# Substitutions in a minibinder against a bacterial DUF5615 domain-containing protein

The surface that the binder covered on its target, a bacterial DUF5615 domain-containing protein, lay toward the C-terminus. It comprised a helical stretch, a neighbouring β-strand and the loop that ends the chain, and it mixed hydrophobic with polar and charged side chains. All structures and binding effects described here were inferred by computation, not observed in experiments.

Target sequence: MRFLLDANMPRSALALFVQHGHQAEHVNDIGFGDAPDGKIASRARADSAVLVTRDLDFADVRRYPPQIAPGLLVMRIPDDWTAQQIVALLGQFLALDSLVASLPGHLAILDQRQARFRPPLA

Starting sequence of the 90-residue binder: MEKNFKTLDDLIKEIKKVYKEKGLNAKKVVKNVRKKYEEVKDDKDIVVYRFVVEYSGKKKYHFGIVFKKDGTFTLLLREAETPPEELKNQ

In silico complex, binder last:
Amino acid sequence: MRFLLDANMPRSALALFVQHGHQAEHVNDIGFGDAPDGKIASRARADSAVLVTRDLDFADVRRYPPQIAPGLLVMRIPDDWTAQQIVALLGQFLALDSLVASLPGHLAILDQRQARFRPPLA
Amino acid sequence: MEKNFKTLDDLIKEIKKVYKEKGLNAKKVVKNVRKKYEEVKDDKDIVVYRFVVEYSGKKKYHFGIVFKKDGTFTLLLREAETPPEELKNQ
Repeated sequence: MRFLLDANMPRSALALFVQHGHQAEHVNDIGFGDAPDGKIASRARADSAVLVTRDLDFADVRRYPPQIAPGLLVMRIPDDWTAQQIVALLGQFLALDSLVASLPGHLAILDQRQARFRPPLA
Repeated sequence: MEKNFKTLDDLIKEIKKVYKEKGLNAKKVVKNVRKKYEEVKDDKDIVVYRFVVEYSGKKKYHFGIVFKKDGTFTLLLREAETPPEELKNQ
């Protein structure tokens, strides 16, 4: 699958997505590092890329309807997490192929213990 | 591996079976699965994936325990070699 990492994501996570057989870009590498949230979301949609972010503003389904998006993966994690902790949690999510395949058309809120999907998976 | 179950008891039986086959103790995960089920069983609008990582020998096991909207369950498993760096930190 294709992923677009928001500016708040560590760049070291790019290699993790590639290791799991995915394509990934960071917004800083495509000139979107200072772009407004709406432009970042529109770029991910145009690229058919799942947007990966730590910004809970993207979890507002009225503002970012998941049904019209390639997927939204929002990490609900403490602000003081290191890049290594973020990469480790993403690795747990990415290891489960059917979970990753469930992202198109959905918002997944990921924390250390679980992922919750909106709308619910069938 | 991906396997579906209609009841909590059938899910738990399979967790115990797979854990035993991998040389793992299922007591903690079974307790946590039962607890999570009580937390989510009345919410028909949520799908919850619970992540469990287990180590046995040089293997790393990624379990996913899914509580589906329709009241059914899925057990996911991916097996990998434990990265050498993680062996040093265990």

In the starting model, the binder's second strand paired with the target's strand, with backbone hydrogen bonds joining binder V47, Y49 and F51 to target F117, A115 and R113, respectively. The binder's third and fourth strands lay beside the helical stretch. Each round made one substitution in the best design so far.

## 1. R78→I

The predicted effect of R78→I on binding was detrimental. On the binder's fourth strand, arginine had rested against target A95 and formed a salt bridge with D97. Isoleucine cannot pair with a carboxylate, which may explain the decline, although the variant could not be placed reliably on the target. R78 was kept.

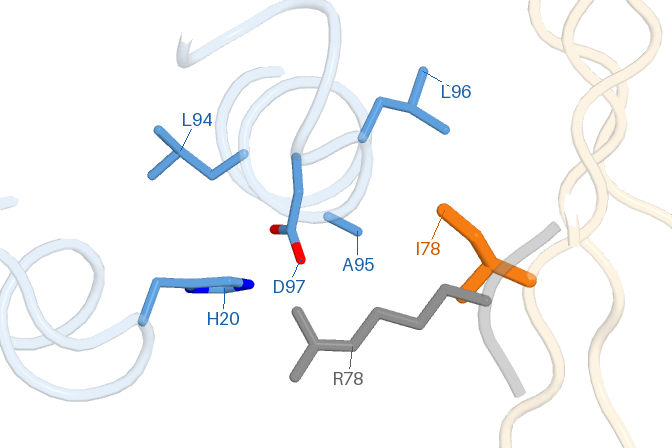
R78→I beside target A95, L96 and D97, with the old side chain in gray, the new one in orange and target residues in blue. Throughout, dashed lines are the polar contacts of just the one model drawn; some don't hold up in repeat predictions, and the text doesn't count them.

## 2. R50→K

With R50→K, predicted affinity stayed near that of the starting design. Both arginine and lysine at this second-strand position only grazed target R113 and Q114, and the positive charge was preserved. Neighbouring binder F51 exchanged some contacts without evident consequence. The substitution was not carried forward.

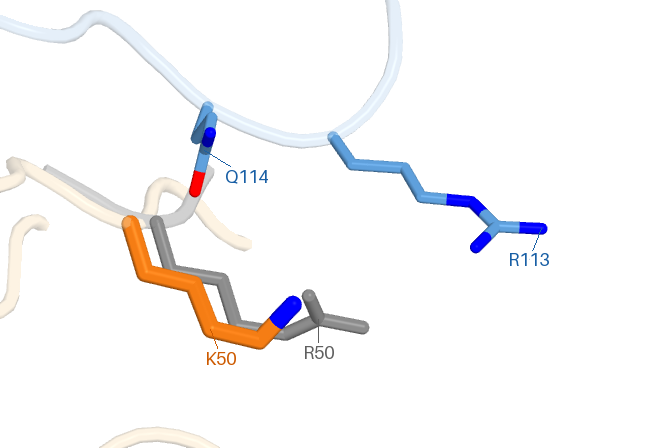
R50→K near target R113 and Q114.

## 3. K36→L

After K36→L, the modelled interaction was essentially undisturbed. The lysine, on the binder's second helix, had hydrogen-bonded to target Q114 while lying near the like charge of R116. Leucine removed both features and only brushed Q114, so the two changes may have offset each other or simply mattered little. K36 remained.

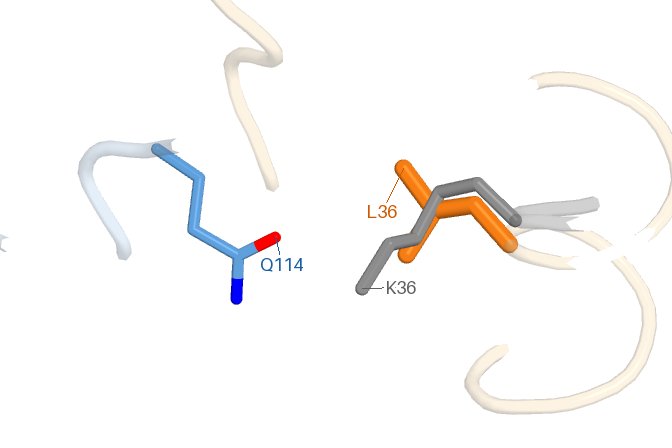
K36→L next to target Q114.

## 4. D45→P

The D45→P variant was predicted to bind less well than the starting design. The aspartate, in the loop before the binder's second strand, had made only marginal contact with target R118 and P120, and no dependable complex emerged for the variant. Lost contacts explained little; proline may have restricted the backbone leading into the strand. It was set aside.

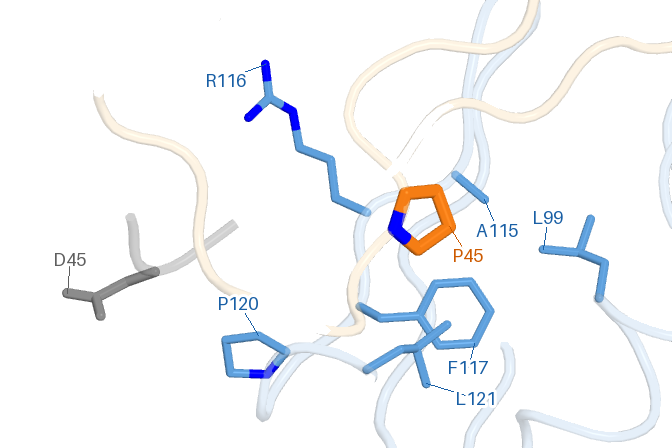
D45→P, overlaid on the earlier design's pose, near target R116, F117 and P120.

## 5. Y49→Q

Carrying Y49→Q, the design was expected to be a weaker binder. Tyrosine on the second strand had lain against target L99, F117 and L121, with its backbone bonded to A115. The variant's position on the target was uncertain, but a polar amide plausibly suited these hydrophobic neighbours poorly. The starting design stood.

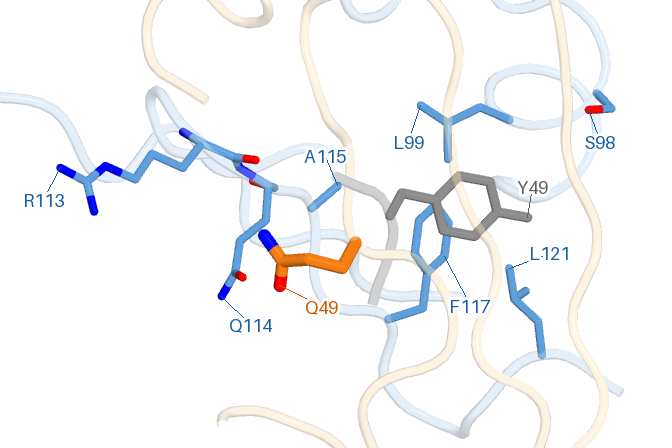
Y49→Q, overlaid on the earlier design's pose, with target L99, A115, F117 and L121.

## 6. V48→M

The computed effect of V48→M on binding was unfavorable. Valine had contacted target Q114 from within the paired strand, whereas the methionine variant had no well-defined binding mode. β-branched residues favor extended backbones, so the longer, unbranched side chain may have supported the pairing less well. V48 was retained.

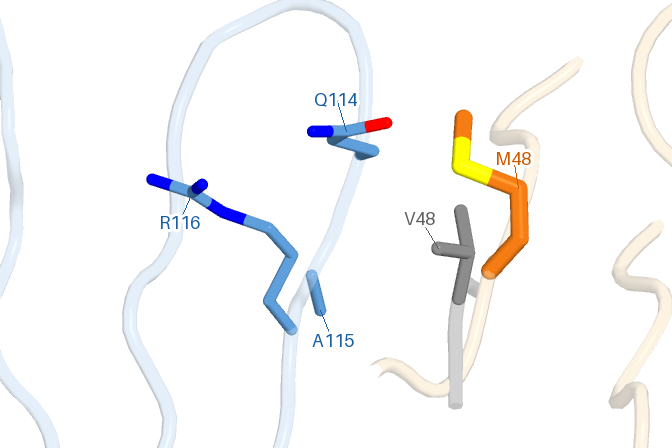
V48→M alongside target Q114, A115 and R116.

## 7. L76→M

Under L76→M, computed affinity was about unchanged. Leucine on the fourth strand had scarcely reached target L96 and S98. Methionine settled against target L96 and L99, and binder E2 gained a hydrogen bond to target S98. These added contacts brought no clear advantage, and leucine stayed.

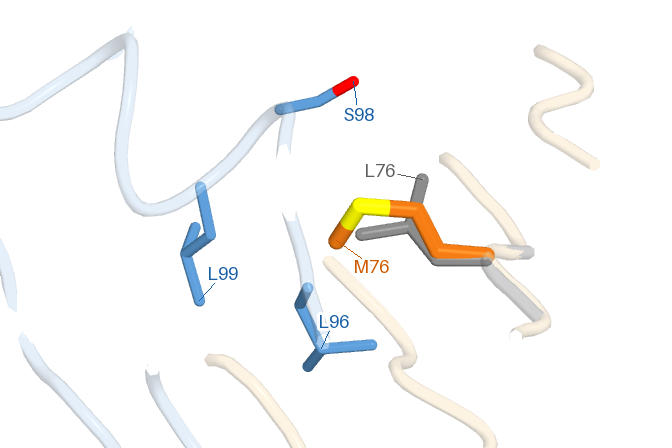
L76→M with target L96, S98 and L99.

## 8. G64→I

Owing to G64→I, the predicted interaction was undermined. Glycine on the third strand had lain just within reach of target L96. The variant could not be positioned with confidence, so crowding was only an inference: a branched side chain may not have fitted between the binder's sheet and the target. Glycine was kept.

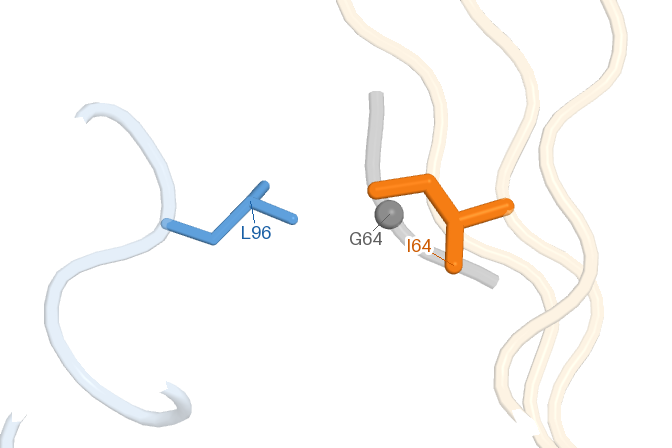
G64→I near target L96.

## 9. E2→Q

The E2→Q variant's modelled binding paralleled that of the starting design. Glutamate and glutamine on the first strand both made only glancing contact with target S98, suggesting that the negative charge contributed little here. The starting sequence remained the best design so far.

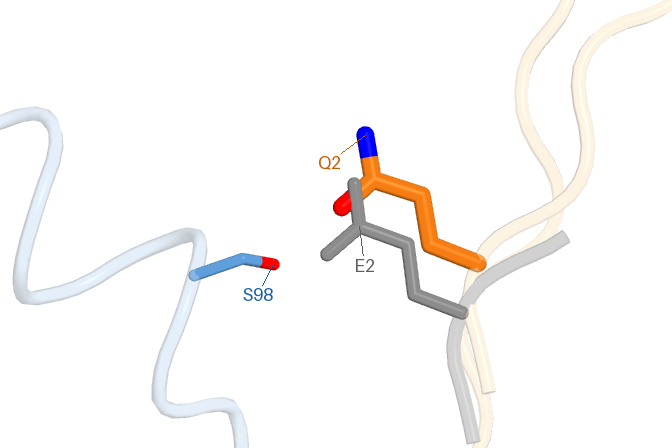
E2→Q beside target S98.

## 10. Y49→A

Carrying Y49→A, the design was predicted to be a far stronger binder. Alanine preserved the backbone bond to target A115 and the contact with L99, but gave up those with F117 and L121. Elsewhere, binder E2 hydrogen-bonded to target S98, binder L76 rested against that same serine, and binder F51 gained packing with target R113.

The bulky tyrosine may have kept the surrounding surfaces from seating closely. Alanine would relieve that crowding while staying nonpolar, whereas glutamine had brought a fairly long, polar side chain to the same hydrophobic patch. This variant became the best design so far.

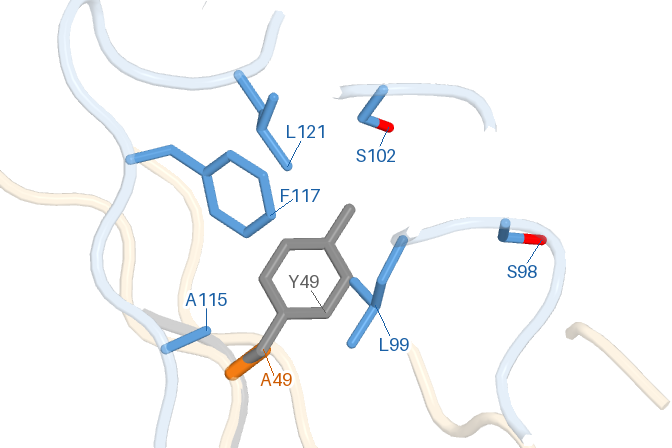
Y49→A among target L99, A115, F117 and L121.

## 11. V47→W

The modelled effect of V47→W on binding was detrimental relative to the A49 design. Tryptophan kept valine's backbone bond to target F117 and its contacts with P120 and L121, and added packing against F117. The contacts alone did not explain the decline, though the large ring may have been awkward beside the target's terminal loop. It was not adopted.

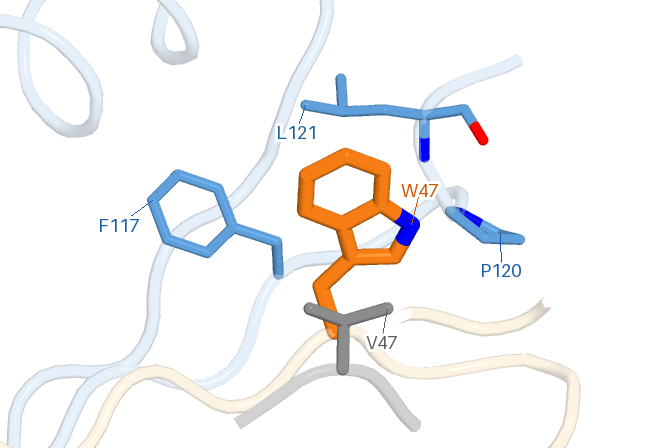
V47→W with target F117, P120 and L121.

## 12. F51→T

With F51→T, predicted affinity diminished. Phenylalanine had reached between the target's helical stretch and strand, contacting L89, F93, L96, L99 and L110 among others. Threonine touched only L96 and lost the backbone bond to target R113, although binder R78 gained a hydrogen bond to the backbone of target A95. A short, polar side chain probably left this hydrophobic pocket underfilled, and the variant was discarded.

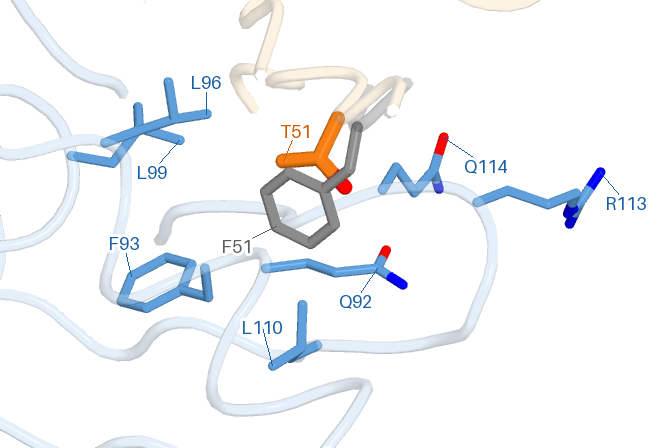
F51→T amid target F93, L96, L99, L110 and R113.

## 13. H62→M

As a result of H62→M, the computed interaction was weakened. Both residues at this third-strand position lay against target A95, and binder R78 again gained a bond to that alanine's backbone. The contacts offered no explanation, though histidine's flat, polar ring may have suited the site better. H62 was kept.

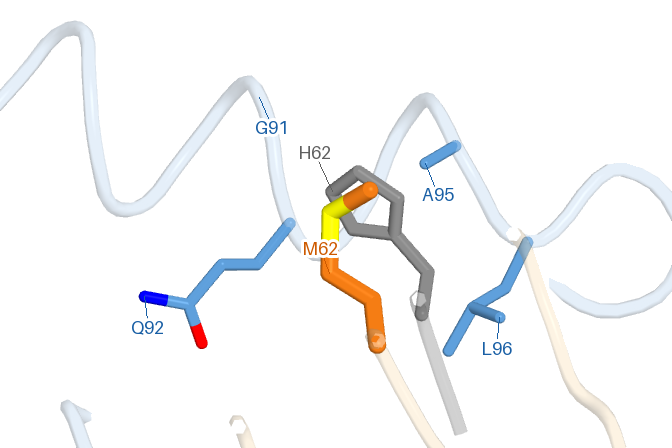
H62→M near target Q92, A95 and L96.

## 14. F51→M

In predicted binding, the F51→M variant outperformed the best design so far. Methionine contacted a narrower set of target residues than phenylalanine, namely F93, L110 and Q114, and preserved the backbone bond to R113. Binder R78 gained its bond to the target A95 backbone, but this had also appeared in poorer variants.

Methionine is hydrophobic and longer than threonine, yet more flexible than an aromatic ring, so it may have reached into the pocket with less strain. M51 was carried forward with A49.

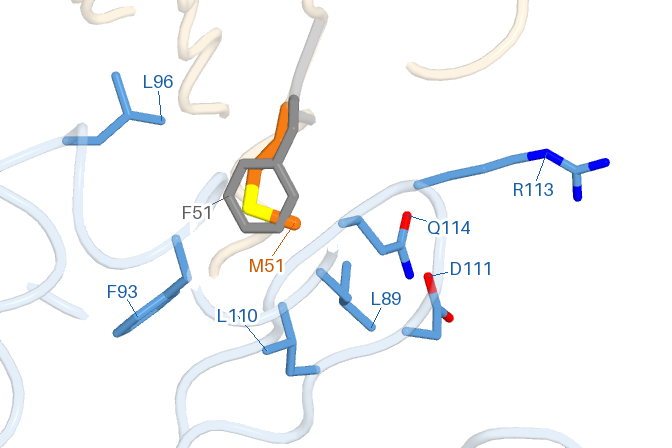
F51→M among target F93, L110, R113 and Q114.

## 15. K36→M

Carrying K36→M, the binder was expected to bind much like the best design so far. Methionine lost the hydrogen bond to target Q114, and binder K68 lost one to the backbone of target A122. Binder V48 gained contact with target R116, while binder R50 approached the like charge of target R113. As with leucine, the lysine's bond appeared dispensable, but nothing favored replacing K36 and it stayed.

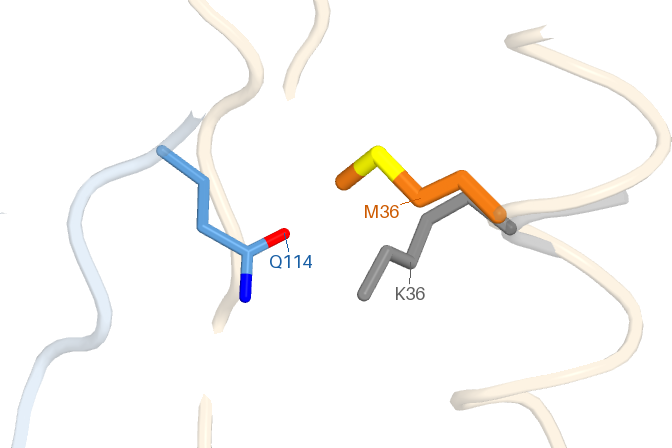
K36→M next to target Q114.

## 16. L76→Y

The predicted effect of L76→Y on binding was strongly detrimental. In this background, leucine lay against target L96, S98 and L99. Tyrosine kept only the S98 contact, and binder R78 lost its bond to the target A95 backbone. The rigid ring probably fitted poorly where aliphatic leucine and, earlier, methionine had been accommodated. L76 was retained.

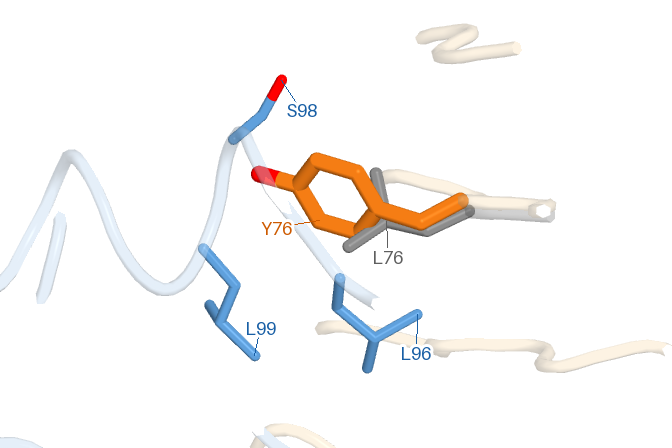
L76→Y with target L96, S98 and L99.

## 17. V47→E

With V47→E, modelled affinity stayed about level with the best design so far. Glutamate maintained the pairing with target F117 and the contacts with P120 and L121, and added a hydrogen bond to the L121 backbone. Binder K68 lost its bond to target A122. The cost of confining a long, charged side chain may have offset the new bond, and the substitution was not kept.

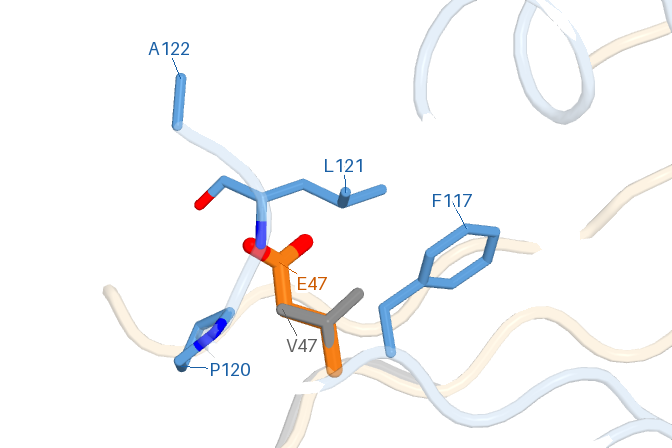
V47→E beside target F117, P120, L121 and A122.

## 18. V47→S

Through V47→S, the predicted interaction was reinforced. Like glutamate, serine preserved valine's contacts and hydrogen-bonded to the backbone of target L121, while the bond from binder K68 to target A122 disappeared. In addition, binder K69 formed a backbone-to-backbone bond with target L121. Being smaller than glutamate or tryptophan, serine may have let the terminal loop settle closer. S47 joined A49 and M51 in the best design so far.

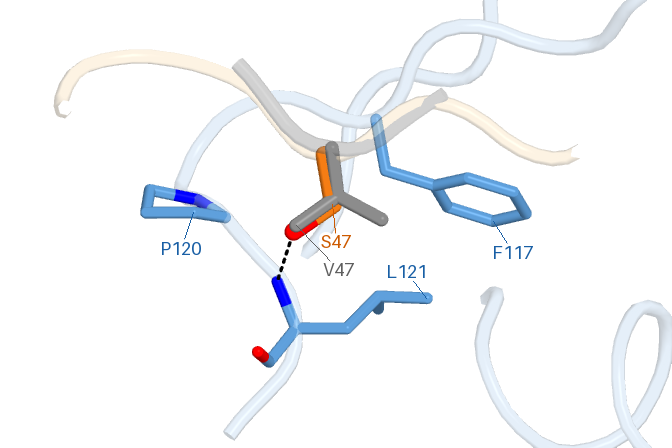
V47→S beside target F117, P120 and L121.

## 19. L76→Y

The L76→Y variant, now made with S47 present, underperformed the best design so far in computed binding. Tyrosine kept leucine's contacts with target S98 and L99 but lost L96. New contacts from binder M51 to target R113 and from binder K68 to target A122 did not compensate. Both tyrosine variants had lost touch with target L96, consistent with a poorly fitting ring. Leucine was kept.

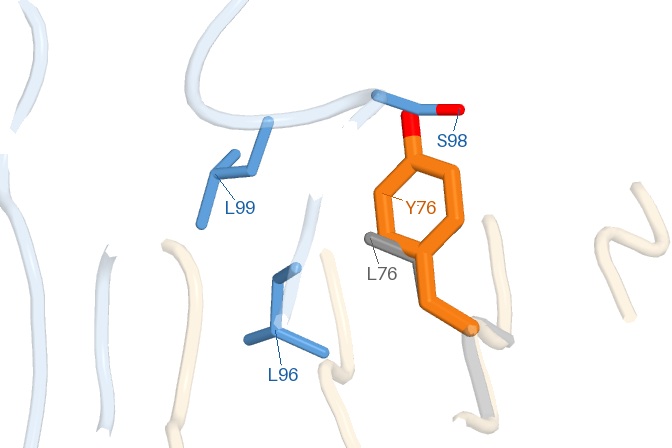
L76→Y near target L96, S98 and L99.

## The best design and the target's preferences

The best design overall combined V47→S, Y49→A and F51→M, all on one face of the second strand. It was predicted to bind far better than the starting design, and its interface was modelled with confidence.

Final sequence: MEKNFKTLDDLIKEIKKVYKEKGLNAKKVVKNVRKKYEEVKDDKDISVARMVVEYSGKKKYHFGIVFKKDGTFTLLLREAETPPEELKNQ

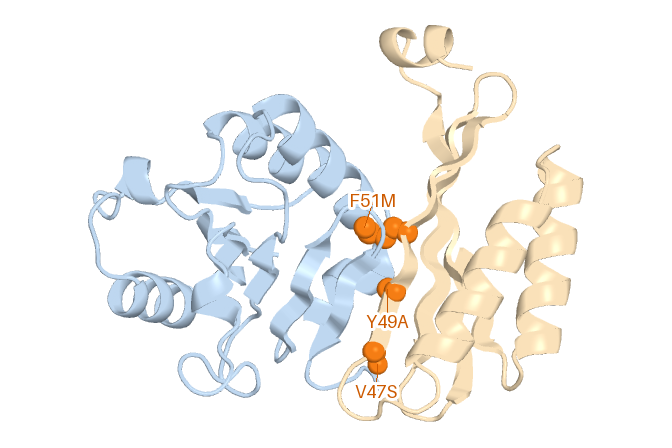
The whole final complex, with the target in pale blue, the binder in pale orange and side chains that differ from the start as orange spheres.

The predictions favored a binder whose positions 47, 49 and 51 paired through the backbone with target F117, A115 and R113. The preferred side chains were small and polar at 47, beside the terminal loop; small and nonpolar at 49, against target L99; and flexible and hydrophobic at 51, reaching target F93 and L110. Fit appeared to count for more than breadth of contact, since alanine and methionine each touched less of the target than the aromatic residue they replaced.

Around this core, the models favored keeping binder V48 in the strand, L76 against target L96, S98 and L99, H62 against target A95, and R78 paired with target D97. Binder positions 2, 36 and 50 tolerated the substitutions tried. The predictions argued against large rings at binder positions 47, 49 and 76, polar glutamine at 49 or threonine at 51, isoleucine in place of G64, and proline at 45 on the approach to the paired strand.